# Interface edits in a minibinder against a SET domain methyltransferase

The target is a SET domain-containing protein-lysine N-methyltransferase from Saprospirales, possibly one domain of it: MSLQQAPIFVAYSEVHGKGVFAGRDIEVGEVIEVCPIILFPKDQLADVRKTVLDDYYFDWGEHGEWFAFCMGYGSFYNHSYEPNAEYGMDFDAQTIDFYCIKPIAAGDEILINYNGEADNKEIVWFMK

The starting binder has 79 residues: RPRADRNLTSAKRAVRRARRLYAKGMLLAKQDPSPETIAQARRELSRLEAVVDADPQDSEIRELYAKLLAAVDELEARQ

Co-folded model of the target and the binder:
């Protein structure tokens, strides 16, 4: 069984570097991407933080023992305080799932809030 | 980019979990029916039901559950 995902593509963003864009209209409640992950434990974090990969890992859970690299296009989604998508961890499937919360027109950039919620206005670390 | 997937307040986590489970369930419910697809959709529905049970006051979570239940019932009826 294969799961149908929305077509998406990577291109240069006016927001920041590369970004992820909708290949068709995406409706609220649709899955955008289900990204498998590569897990690594806390004792490898210091080594990761010495590399460019320091900007791309996610916390995996609440306890600081595990971290994840998001595969697929998961590390390319850019930030907005007015996002049109959200993401969340599926611990059973070991994926990070991206889904639409506001209609996204074909060709529009898909944006998430790096602070985890659509209306969270806390300063994202890279904007300091 | 996203360095942290912050856990939110328990109420906000519940709504986001419900939205995610709803989205995954609906993706499955739009597939051609098969025993495997129906089982997977029922699993997502069950996971969403647990979110309803844990936060029964949230109208959005209940609405998402009702919609997914209807979609999974329709998937199974098409088998």
């Amino acid at each position: 069984m294969s799961l149908q995902q929305a077509p998406i593509f990577v291109a240069y963003s006016e927001v920041h570097g590369k970004g992820v864009f909708a290949g068709r209209d995406i409706e609220v409640g649709e899955v955008i991407e289900v990204c498998p992950i590569i897990l690594f434990p806390k004792d490898q974090l210091a080594d990761v933080r010495k590399t460019v990969l320091d900007d791309y890992y996610f916390d995996w859970g609440e306890h600081g023992e595990w971290f994840a690299f998001c595969m697929g296009y998961g590390s390319f989604y850019n930030h907005s305080y007015e996002p049109n998508a959200e993401y969340g961890m599926d611990f059973d499937a070991q994926t990070i799932d991206f889904y639409c919360i506001k209609p996204i027109a074909a060709g529009d950039e898909i944006l998430i809030n790096y602070n985890g919620e659509a209306d969270n206005k806390e300063i994202v670390w890279f904007m300091k | 980019r996203p360095r942290a997937d912050r856990n939110l307040t328990s109420a906000k986590r519940a709504v986001r979990r419900a939205r995610r489970l709803y989205a995954k369930g609906m993706l499955l419910a739009k597939q051609d029916p098969s025993p495997e697809t129906i089982a997977q959709a029922r699993r997502e529905l069950s996971r969403l039901e647990a979110v309803v049970d844990a936060d029964p006051q949230d109208s959005e979570i209940r609405e998402l559950y009702a919609k997914l239940l209807a979609a999974v019932d329709e998937l199974e009826a098409r088998q």

The site is largely acidic, with aromatic and aliphatic patches. The binder's N-terminal loop lies against target Tyr57, Phe58 and Tyr114. Its first helix crosses the strands bearing target Glu86, Asp90, Asp97 and Tyr99, then reaches target Leu3 and Val31.

All structures and outcomes here are computed, and none has been tested experimentally. Each step edits the parent, meaning the best design so far. Edited positions always belong to the binder.

## The N-terminal loop and first helix

Step 1 changes proline 2 to arginine and leucine 8 to methionine, and is predicted to be deleterious. In the parent, Pro2 rests on target Phe58 and Tyr114, and Leu8 on target Glu117. The variant cannot be placed reliably, so its contacts are unknown. A flexible, charged chain may suit the aromatic patch less than proline's ring does. The parent is retained.

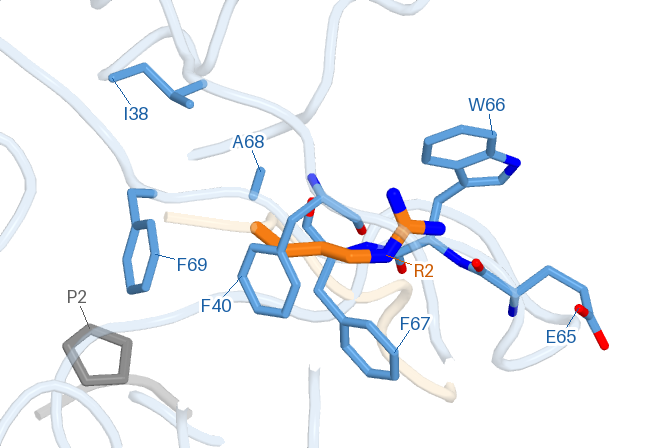
Proline 2 to arginine, superposed on the parent's pose near target Phe40, Trp66 and Phe67, with the old side chain gray, the new one orange and target residues blue. Throughout, dashed lines are the polar contacts of just the one model drawn; the text follows the consensus of the predictions, so the two can differ.

Step 2, arginine 6 to leucine with arginine 16 to histidine, is predicted to be strongly deleterious. Arg6 has no consistent partner in this parent, but Arg16 forms a salt bridge with target Glu86 and hydrogen bonds to the backbone of target Tyr87 and Gly116. No credible pose emerges, possibly because histidine is too short and too seldom charged to do the same. Both edits are dropped.

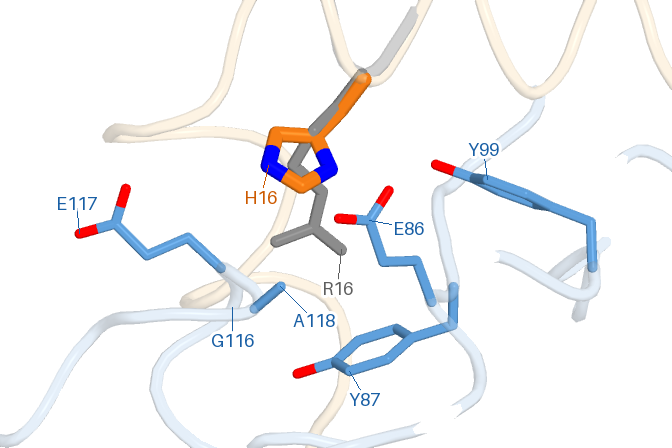
Arginine 16 to histidine, superposed on the parent's pose beside target Glu86, Tyr87 and Tyr99.

For step 3, arginine 3 to lysine with leucine 27 to phenylalanine, the prediction is also strongly deleterious. Arg3 pairs with target Asp54 and lies against target Tyr57 and Trp125, while Leu27 touches target Leu3, Gln4 and Val31. The variant's placement is uncertain, and it is discarded. Lysine keeps the charge but lacks the flat guanidinium group that suits aromatic neighbors, and phenylalanine may be too bulky.

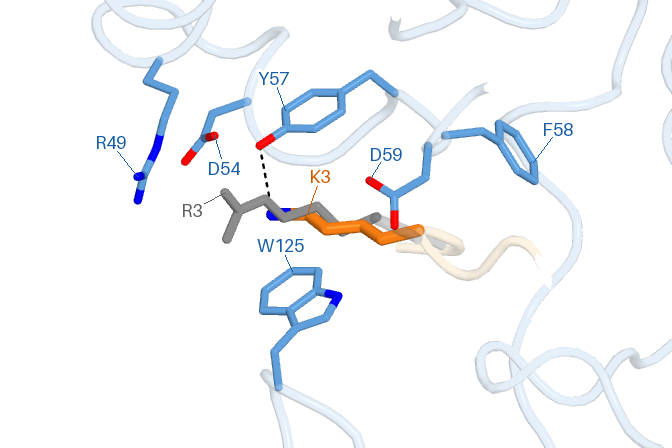
Arginine 3 to lysine, with target Asp54, Tyr57 and Trp125.

Step 4 combines arginine 1 to proline, tyrosine 22 to phenylalanine and leucine 27 to threonine, and is predicted to be beneficial. Pro1 gives up arginine's hydrogen bonds to target Lys18 and Asn78 and only grazes the surface around target Asp55. Phe22 settles against target Gly29, which tyrosine merely brushed. Thr27 keeps contact with target Leu3 and Val31 and adds a hydrogen bond to the Val31 backbone, combining packing with a polar anchor.

The pose also shifts, bringing binder Arg3 to target Asp59, binder Ala4 to target Tyr87 and binder Lys24 to target Leu3. No one edit can take the credit, and all three pass into the new parent.

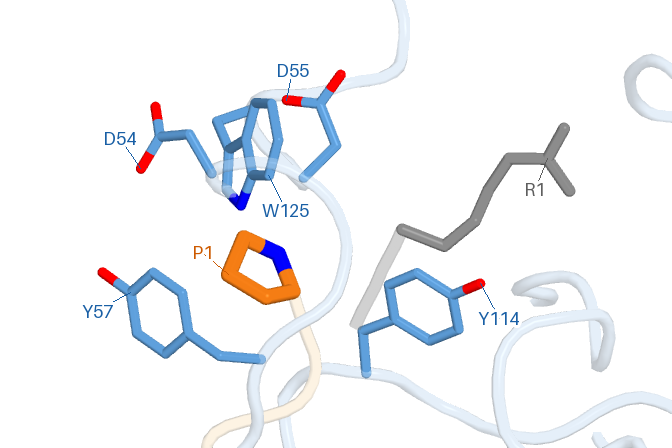
Arginine 1 to proline near target Asp55, Tyr57 and Tyr114, with the parent superposed on the variant's pose.

In step 5, arginine 3 to proline alone is predicted to be strongly deleterious. Arg3 now hydrogen bonds to target Tyr57, forms a salt bridge with target Asp59 and pairs backbone to backbone with target Tyr114. Pro3 makes no lasting contact, and binder Pro2 and Ala4 lose interactions too. Proline has neither a charge nor an amide hydrogen, so its introduction probably unfastens this stretch of loop. Arg3 stays.

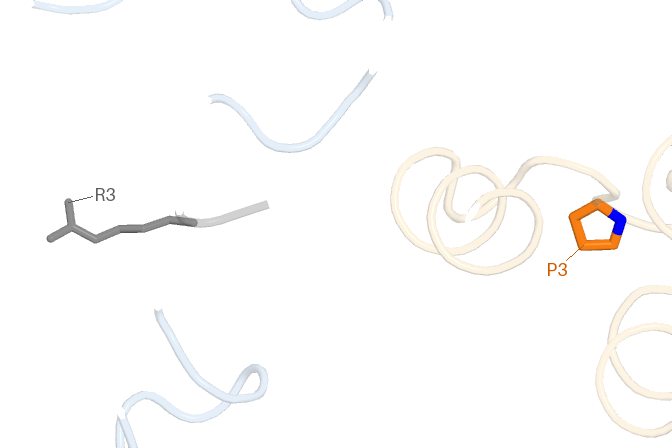
Arginine 3 to proline, with the parent superposed on the variant's pose and no target residue near enough to draw.

Step 6 changes arginine 6 to glycine and leucine 28 to methionine, with a strongly deleterious predicted effect. In the current parent, Arg6 forms a salt bridge with target Asp59, and Leu28 lies on target Ser2 and Leu3. The variant finds no dependable pose and is set aside. Glycine removes the charge and may loosen the loop, though methionine could also contribute.

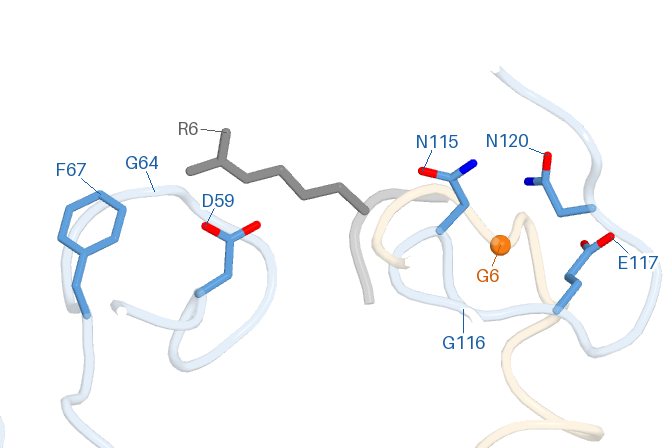
Arginine 6 to glycine, superposed on the parent's pose near target Asp59, Asn115 and Glu117.

Alanine 4 to glycine and threonine 37 to valine, together forming step 7, are predicted to be beneficial. Ala4 touches target Tyr87 and Gly116, and its backbone hydrogen bonds to Tyr87. Gly4 instead pairs with the backbone of target Tyr114, perhaps because losing the methyl group lets the main chains approach. Position 37 only skims target Ser2 with either residue. The contacts point toward glycine without isolating it, and both edits are carried forward.

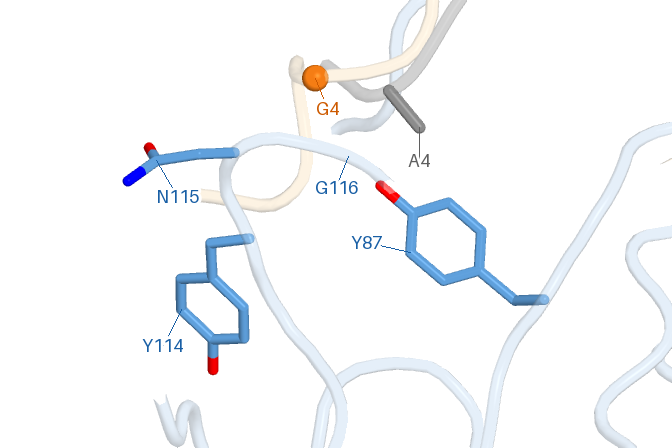
Alanine 4 to glycine, with target Tyr87, Tyr114, Asn115 and Gly116.

## Charged contacts across the site

Step 8 changes arginine 6 to asparagine, lysine 24 to phenylalanine and lysine 67 to tyrosine, and is predicted to be strongly deleterious. In the parent, Arg6 pairs with target Asp59 and Lys67 touches target Phe126. Lys24 rests on target Leu3 and Val31 while forming salt bridges with target Asp90 and Asp97, a dual role that phenylalanine cannot fill. The variant has no trustworthy pose, plausibly through lost charge complementarity, and is not kept.

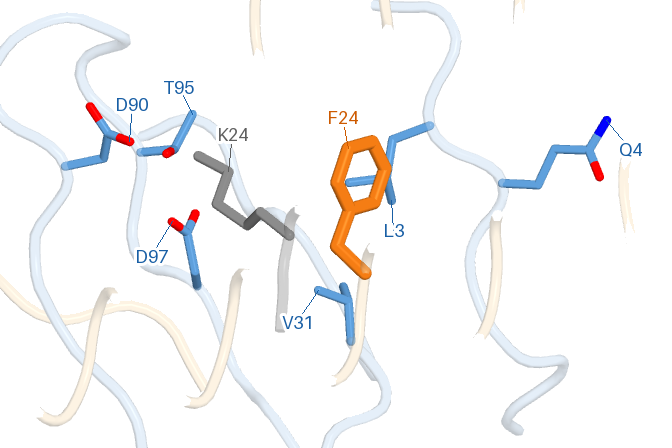
Lysine 24 to phenylalanine, superposed on the parent's pose among target Leu3, Val31, Asp90 and Asp97.

A strongly deleterious result is predicted for step 9, which takes arginine 6 to leucine, arginine 16 to isoleucine and lysine 67 to methionine. These nonpolar side chains cannot reproduce the salt bridges to target Asp59 and Glu86, although methionine might still lie against target Phe126. The binder cannot be positioned with confidence, so the edits' shares are unknown. The parent stands.

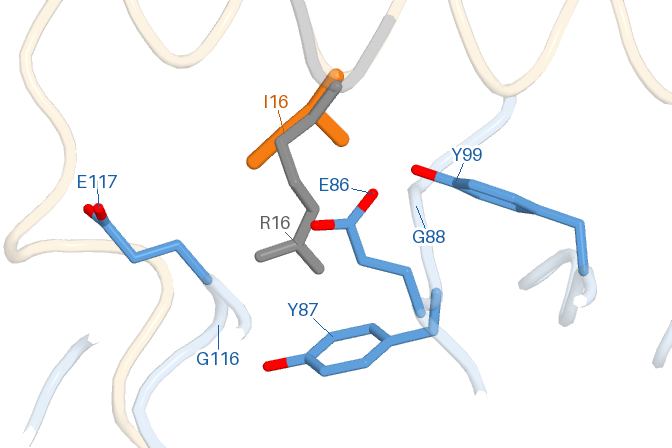
Arginine 16 to isoleucine, with target Glu86, Tyr87 and Tyr99.

## The target's N-terminus and aromatic patches

Step 10, leucine 28 to isoleucine with glutamine 40 to aspartate, is predicted to be strongly deleterious. Ile28 still touches target Leu3. Gln40, however, lies against target Met1 and Ser2 and hydrogen bonds to the Ser2 backbone, whereas Asp40 hardly reaches either. Binder Glu36 also loses its bond to target Ser2, and binder Arg3 its packing on target Asp59. Aspartate's shorter reach and lack of a side-chain donor may be responsible. Neither edit is kept.

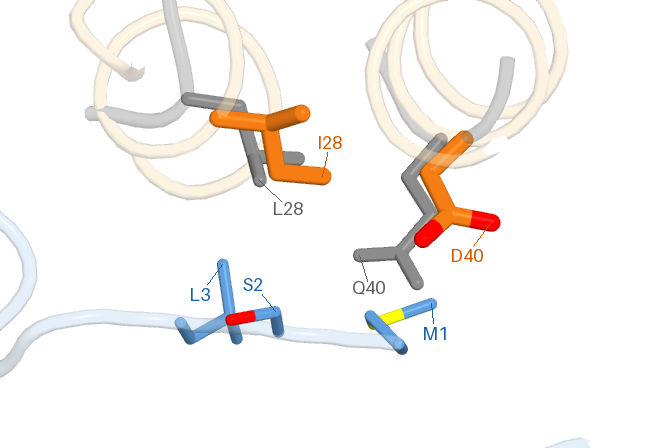
Glutamine 40 to aspartate and leucine 28 to isoleucine, beside target Met1, Ser2 and Leu3.

In step 11, proline 2 to isoleucine, phenylalanine 22 to tryptophan and valine 37 to leucine are together predicted to be strongly deleterious. In the parent, Pro2 nestles among target Phe58, Tyr87 and Tyr114, Phe22 meets target Trp125, and Val37 is marginal to the interface. Each replacement is larger and could disturb the fit, but no reliable pose is available to show this. The variant is discarded.

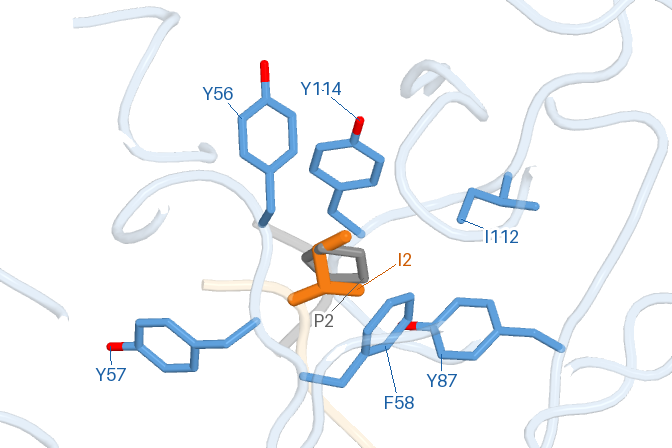
Proline 2 to isoleucine, with target Phe58, Tyr87 and Tyr114.

Step 12 pairs glutamine 40 to asparagine with leucine 64 to threonine, and the predicted effect is strongly deleterious. Asparagine keeps the amide but, like aspartate, may fall short of target Ser2. Threonine offers less nonpolar surface where Leu64 meets target Trp125 and Phe126. With the pose unresolved, either explanation remains possible, and the parent is unchanged.

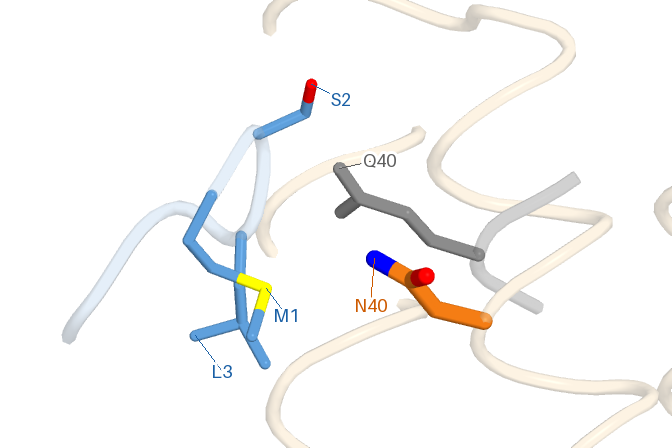
Glutamine 40 to asparagine, superposed on the parent's pose near target Met1, Ser2 and Leu3.

## The strand face and adjoining loops

Step 13 makes a single edit, arginine 20 to glutamine, which is predicted to be beneficial. Arg20 forms salt bridges with target Asp90 and Asp97 and hydrogen bonds to the backbone of target Met89. Gln20 gives up the salt bridges, keeps the Met89 bond and adds hydrogen bonds to target Asp97 and the backbone of target Gly88, while still lying against target Tyr99. A shorter amide appears to fit the strand better, and the charge may be dispensable because binder Lys24 already pairs with both aspartates. This variant becomes the parent.

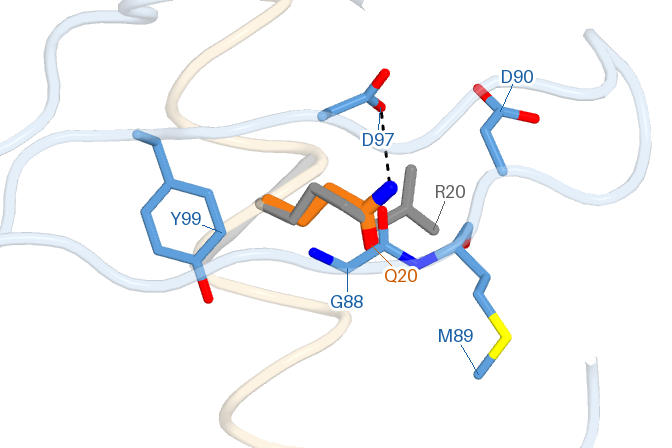
Arginine 20 to glutamine, with target Gly88, Met89, Asp90, Asp97 and Tyr99.

Glycine 4 to asparagine with leucine 28 to lysine, step 14, is predicted to be strongly deleterious. Restoring a side chain at position 4 could hinder the backbone pairing with target Tyr114, while lysine brings a charge to where Leu28 meets target Ser2 and Leu3. The variant yields no convincing pose, and both edits are dropped.

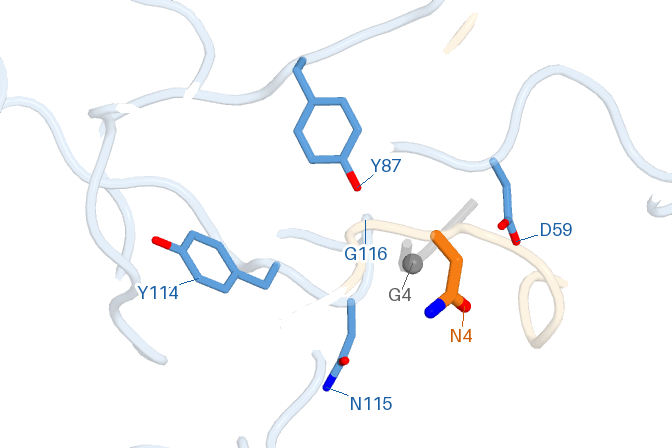
Glycine 4 to asparagine, with target Tyr87, Tyr114 and Asn115.

For step 15, arginine 3 to isoleucine, arginine 13 to glutamine and lysine 24 to arginine, the prediction is strongly deleterious. Ile3 touches target Tyr114 but loses arginine's hydrogen bonds and its contacts with target Tyr57 and Asp59. Gln13 loses the salt bridge to target Glu62. Arg24 preserves the bridges to target Asp90 and Asp97 but leaves target Val31. Binder Arg16 gains contact with target Gly116, yet binder Gly4, Asp5 and Asn7 all lose interactions, suggesting a loosened loop, as in step 5. The parent is retained.

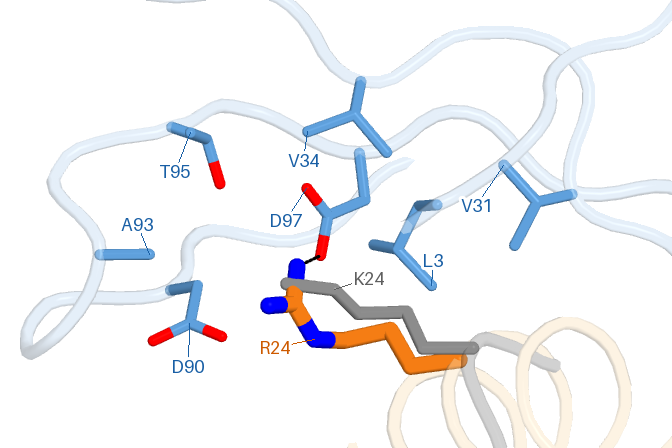
Lysine 24 to arginine, with target Leu3, Val31, Asp90 and Asp97.

Step 16 changes proline 1 to phenylalanine, lysine 12 to tryptophan and arginine 16 to tyrosine, and is predicted to be strongly deleterious. Where Pro1 touches only target Asp55, Phe1 reaches target His16, Tyr114 and Phe126 and adds backbone hydrogen bonds. Position 12 goes from grazing target Asp119 to no stable contact. Tyr16 hydrogen bonds to target Asp119 but forfeits the bridge to target Glu86 and the bond to target Tyr87. Binder Arg3 and Gly4 also lose their pairing with target Tyr114, and binder Arg6 its bridge to target Asp59. These losses apparently outweigh the gains, and the variant is not kept.

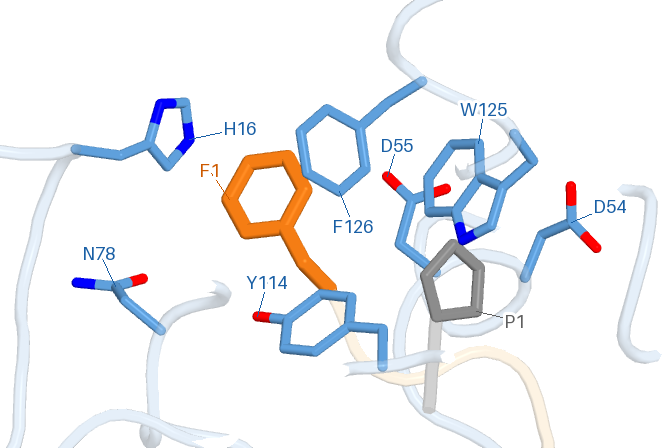
Proline 1 to phenylalanine, with target His16, Asp55, Tyr114 and Phe126.

## The resulting design and what the target favors

The best design comes from step 13 and carries Pro1, Gly4, Gln20, Phe22, Thr27 and Val37. Its interface is modelled with confidence and is predicted to be far better than the starting one.

Its sequence is: PPRGDRNLTSAKRAVRRARQLFAKGMTLAKQDPSPEVIAQARRELSRLEAVVDADPQDSEIRELYAKLLAAVDELEARQ

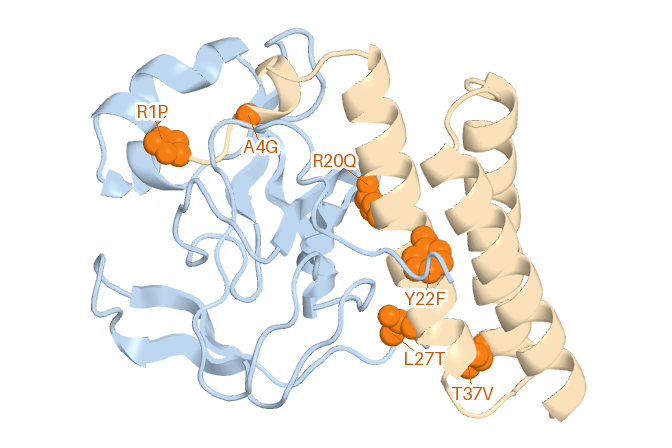
The final complex, with the target pale blue, the binder pale orange and side chains that differ from the start as orange spheres.

The predictions favor an N-terminal loop held close against target Tyr114, with compact Pro2 among the aromatic rings, Arg3 reaching target Tyr57 and Asp59, and glycine at position 4. They favor positive side chains opposite the acids: binder Arg6 at target Asp59, Arg13 at Glu62, Arg16 at Glu86, and Lys24 at Asp90 and Asp97. Position 20 does better with a neutral amide that bonds to the strand backbone. Toward the target's N-terminus, the favored set is small, polar Thr27, nonpolar Leu28 and a full-length glutamine at position 40.

The predictions argue against proline at position 3, and against variants that strip charge from positions 6 or 16, shorten Gln40 or add bulk that displaces the loop. Only the preferences at positions 3 and 20 rest on single edits, and the others are inferred from combinations.